The target, a DUF465 domain-containing protein from Rhodobacterales: MTTTRMTKGNSASVQARIAALRTRHADLEAQIDNEHGRPLPSAGRLRALKARKLMLKDEMAYYDGVLRTLANLDSDSSRGAA

The starting design, a 64-residue minibinder: SEQARRIRDDARRILESVAGLMREAKEAGDTARYEKLRRGYDLLAKMPSDFLKKVHAFDAAMNQ

Here is the predicted structure of the unmutated complex.
Amino acid sequence: MTTTRMTKGNSASVQARIAALRTRHADLEAQIDNEHGRPLPSAGRLRALKARKLMLKDEMAYYDGVLRTLANLDSDSSRGAA
Amino acid sequence: SEQARRIRDDARRILESVAGLMREAKEAGDTARYEKLRRGYDLLAKMPSDFLKKVHAFDAAMNQ
């Protein structure tokens, strides 16, 4: 009971983090598109925006791995149900 | 950086929770659960280190 509750709370927090990162990732995509549409696009700005976008994707992958690990720990606590 | 601090804080909170579960399993004599939690703890402890190296390299590049 306590075990499942603590792990479940952490999973919800991680899910919220992923959602926030997804929103920021979409915002960076919009900024990149906007920069491409400018009369004189900045190669330096585009490189920085794309690098930030890749870092967000890696951060989301990190939290996804954490979420999967927590889910595995939780699912095993109910292994006898089957 | 803020990103690195966030990762470390989240990892610490999660690891403390899992460590608590490990202590409970050990006190209950549940060896199978303890070993599963221990493997999960070790994985969770290693994951931030790998990503934080990327964050530090990114921060250095962006400060050029």

The site is largely helical. Binder helix 1 meets target N10, S13, R17, E59, Y62 and Y63, while helix 2 runs along the target from A48 to D76, laying nonpolar side chains against M55, Y62 and V66. All structures and outcomes here are computed predictions, and none has been checked by experiment. Each variant is compared with the incumbent, the best design up to that point.

The edit I14K, in binder helix 1, makes predicted affinity far lower. The isoleucine rests against target N10, whereas the lysine variant cannot be placed on the target with confidence, so its contacts are unknown. A plausible cause is the cost of putting a charge where a nonpolar side chain is sheltered. The starting design remains the incumbent.

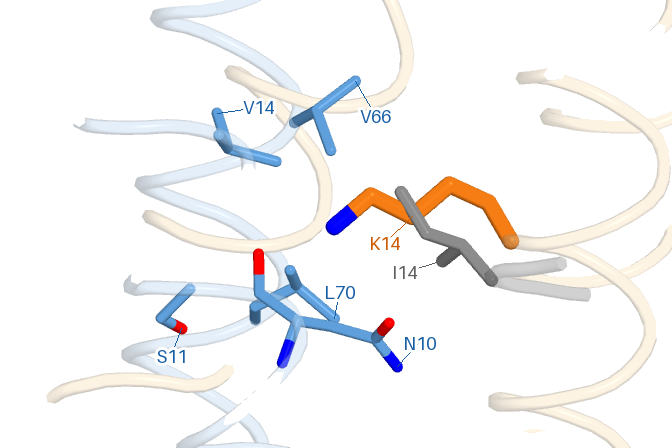
I14K overlaid on the earlier design's pose, with the old side chain gray, the new one orange and target N10, S11, V14, V66 and L70 blue. Here and below, any dashes link polar atoms that lie close in one sampled model; the discussion ignores those that don't recur across predictions.

With E24P, also in helix 1, predicted affinity is about unchanged. The glutamate only grazes target T2 and T3, and the proline makes no lasting contact, so there seems little to lose here.

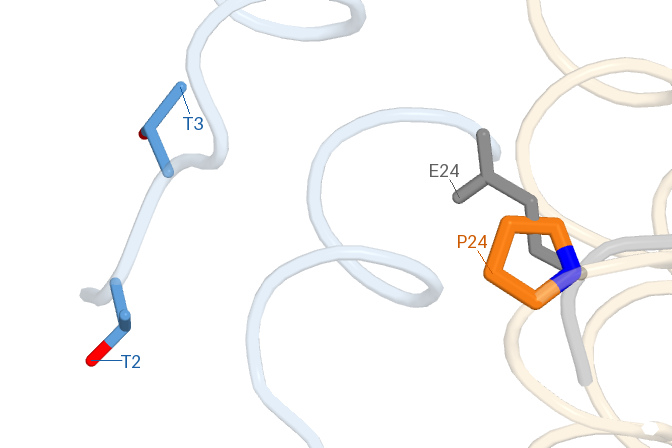
E24P beside target T2 and T3.

The helix 1 variant I7S is predicted to bind more weakly. Isoleucine lies against target E59, Y62 and Y63; serine offers only a hydrogen bond to Y63, and binder R6 loses its salt bridge to target E59. A small hydroxyl apparently cannot replace nonpolar bulk beside these aromatic rings.

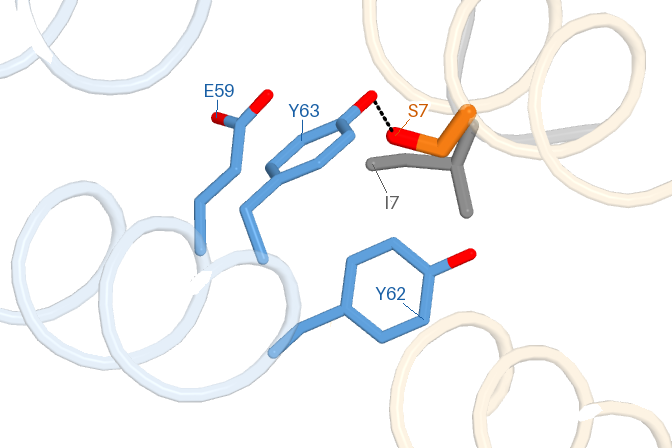
I7S with target E59, Y62 and Y63.

Q3H, near the start of helix 1, comes out level in the prediction. Histidine preserves glutamine's hydrogen bond to target E59, which may explain the tolerance. Binder I7 loses its packing with target E59 and Y63, as it does in E24P, suggesting that those particular contacts are dispensable.

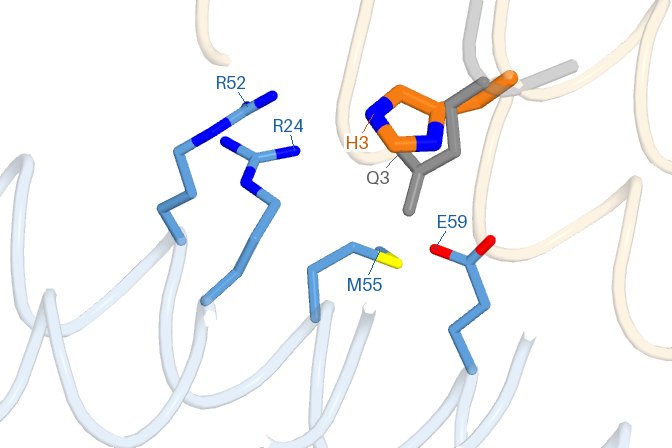
Q3H among target R24, R52, M55 and E59.

For V18I, in helix 1, predicted affinity is higher. Valine scarcely reaches target L73, while isoleucine, one carbon larger, settles against it. The closer hydrophobic fit probably outweighs the packing lost between binder L37 and that leucine, and between binder I7 and target E59 and Y63. This variant becomes the incumbent.

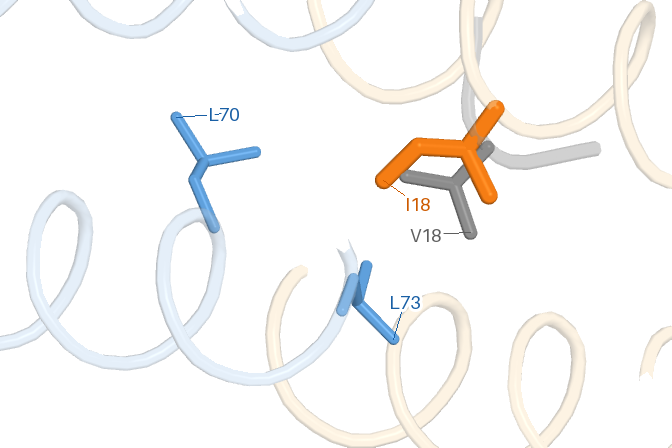
V18I facing target L70 and L73.

M47W, in helix 2, leaves predicted affinity much as it is. Methionine spans target Y62, G65 and V66, but tryptophan engages only G65. Elsewhere, binder I7 regains target Y63, while binder L21 and F51 lose target M6 and M55, respectively. The larger side chain seems to rearrange packing without net benefit.

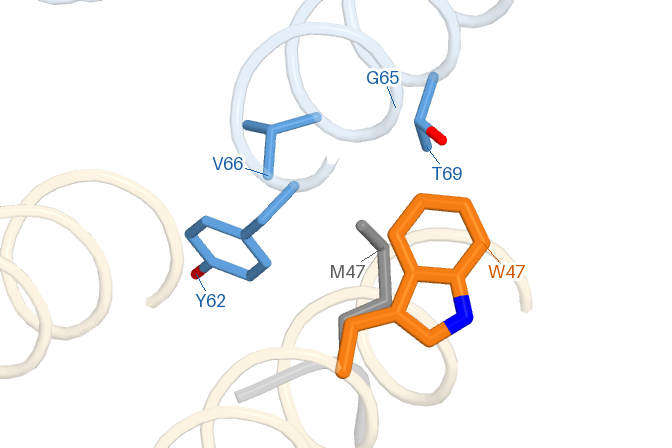
M47W with target Y62, G65, V66 and T69.

The R33K variant, edited in helix 2, is predicted to bind about as tightly as the incumbent. Arginine has no persistent partner in this background, and lysine merely brushes target T3. Binder L37 recovers its contact with target L73, to no evident effect.

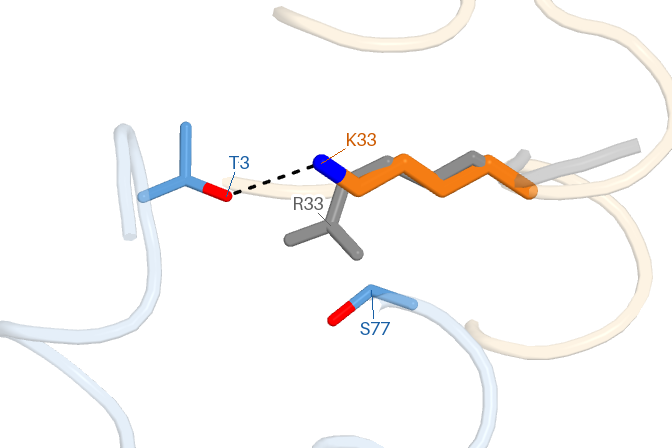
R33K near target T3 and S77.

P48G, within helix 2, comes out ahead in the prediction. Proline sits against target Y62 and glycine hardly reaches it, so the contacts do not explain the gain. Proline lacks the amide hydrogen that helical hydrogen bonding needs, and removing it may relieve strain or crowding. V18I/P48G is now the incumbent.

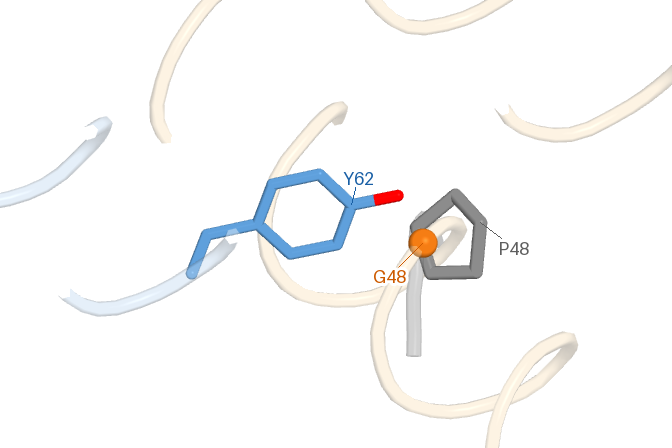
P48G next to target Y62.

F51E, a turn further along helix 2, has no clear effect on predicted affinity. Phenylalanine covers target M55, D58, E59 and Y62; glutamate keeps only the Y62 packing and brings its negative charge near D58. The contacts look poorer and leave the tolerance unexplained.

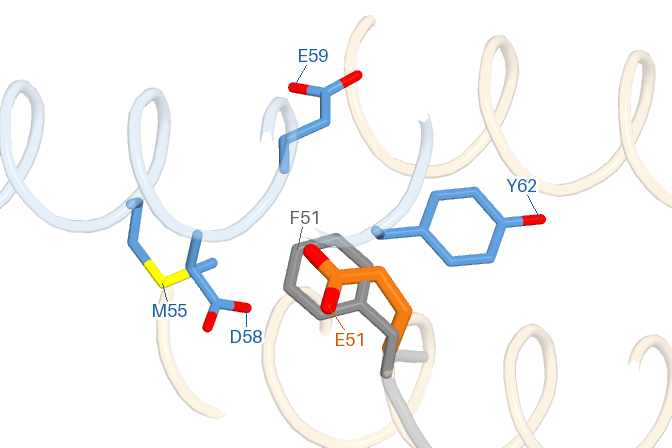
F51E with target M55, D58, E59 and Y62.

The helix 2 edit L43E roughly ties with the incumbent in the prediction. Leucine only skims target T69, whereas glutamate lies against it and forms a hydrogen bond. That bond may simply repay the cost of taking water from the carboxylate.

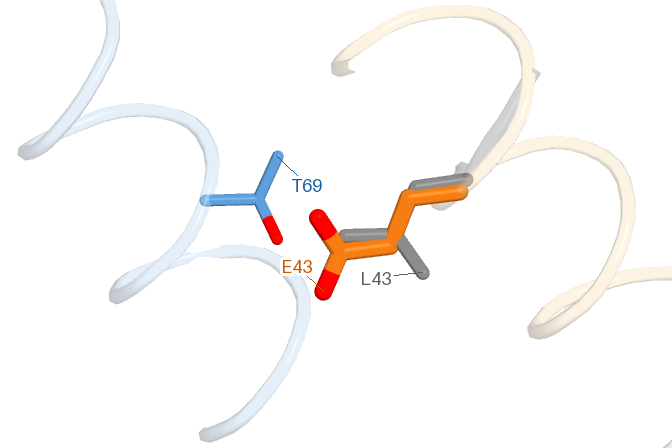
L43E beside target T69.

With E24S, in helix 1, predicted affinity holds steady. Neither side chain keeps a contact with the target, and added packing of binder K36 with target N72 and binder V55 with target M55 brings no clear benefit. Like the proline variant, this suggests that position 24 is peripheral.

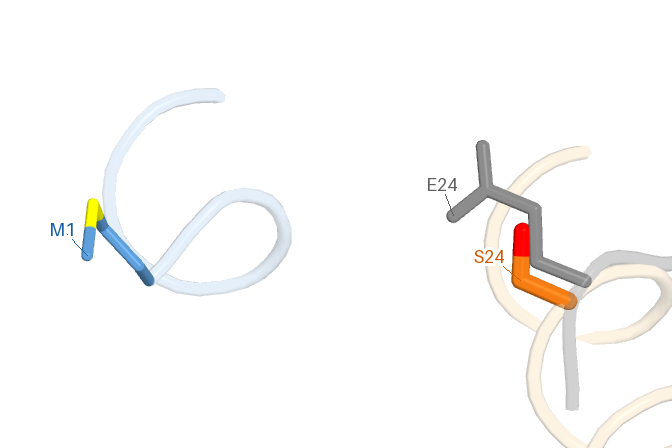
E24S shown with target M1.

R6S, in helix 1, is about neutral in the prediction. Arginine forms a salt bridge with target E59 and leans on target R17, but sits near the positive charges of both R17 and R24. Serine makes only glancing contact with target R17 and Y63. Attraction and repulsion disappear together and may cancel.

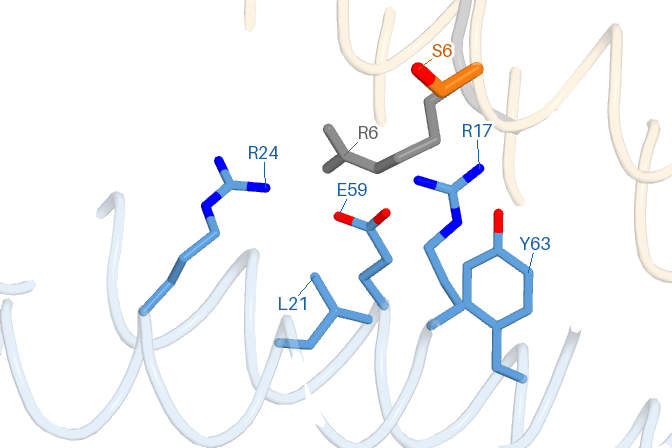
R6S among target R17, L21, R24, E59 and Y63.

Predicted affinity stays about the same with M47K, in helix 2. Lysine gives up methionine's packing across target Y62, G65 and V66, retaining a faint touch on Y62, while binder K36 gains contact with target N72. Taken with M47W, this implies that the methionine matters less than its contacts suggest.

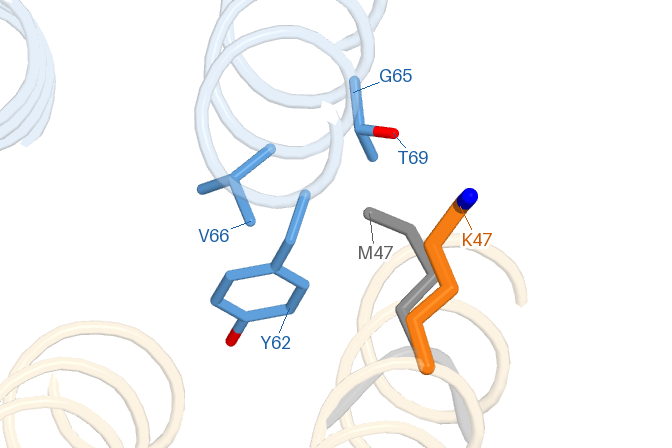
M47K with target Y62, G65, V66 and T69.

R33F, in helix 2, comes out even in the prediction. Where arginine just reaches target T3, phenylalanine rests on T3 and R79. Both lie near the ends of the target chain, where flexibility may make extra packing worth little.

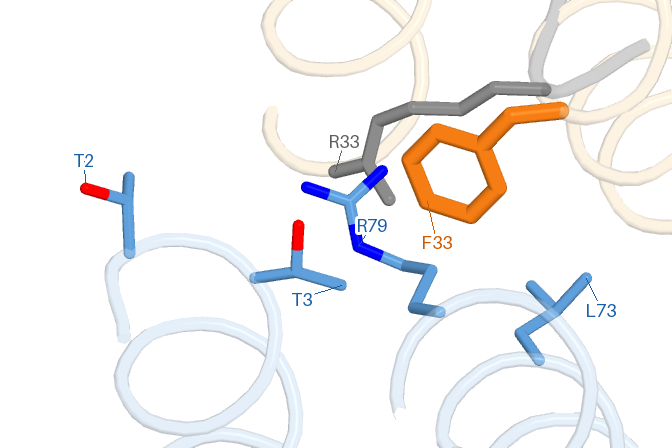
R33F near target T2, T3, L73 and R79.

The helix 1 variant R6D is predicted to bind much like the incumbent. Aspartate removes both the salt bridge to target E59 and the like-charge approach to target R17 and R24. It only grazes target R17 and Y63, and is perhaps too short to profit from the reversed charge.

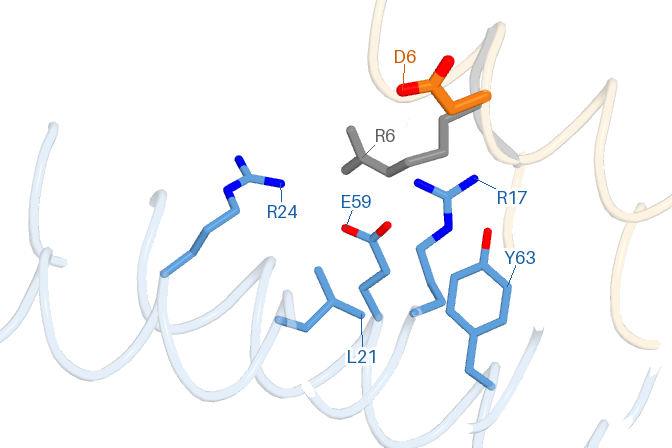
R6D among target R17, L21, R24, E59 and Y63.

Q3E, in helix 1, leaves predicted affinity essentially unchanged. Glutamine contacts target M55 and E59 and hydrogen-bonds to the latter. Glutamate gains a salt bridge to target R24 but stays against the acidic E59 without that hydrogen bond, so gain and penalty plausibly offset each other.

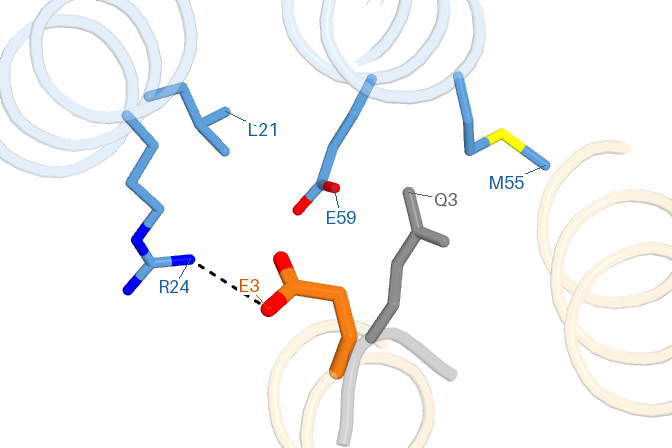
Q3E with target L21, R24, M55 and E59.

The best design overall is V18I/P48G, which has a confidently modelled interface and comes out far ahead of the starting design in the prediction.

Its sequence: SEQARRIRDDARRILESIAGLMREAKEAGDTARYEKLRRGYDLLAKMGSDFLKKVHAFDAAMNQ

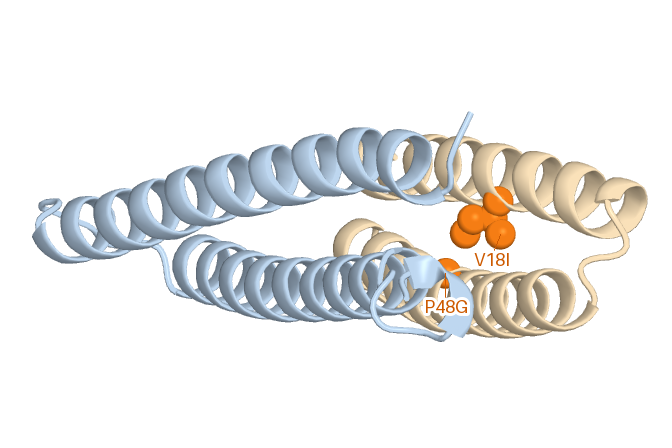
The whole final complex, with the target pale blue, the binder pale orange and the edits V18I and P48G as orange spheres.

For this target, the predictions favor nonpolar side chains along binder helix 1: isoleucine at position 7 by target Y62, at 14 by target N10 and at 18 against target L73. In helix 2 they prefer glycine to proline at position 48, although other residues there are untested.

The modelled interface also includes salt bridges from binder D10 and K54 to target R17 and D58, respectively, and hydrogen bonds from binder R13, S17 and K36. Binder L44 covers target V66 and T69, and binder F58 covers target A51, R52 and M55. No variant probes these binder positions, so their importance is inferred from structure alone.

Binder positions 3, 6, 24, 33, 43, 47 and 51 accept the replacements tried without clear predicted gain or loss, even when contacts appear or vanish. The choices the predictions disfavor are valine at 18, proline at 48, a small polar serine at 7 and, most strongly, a charged lysine at 14.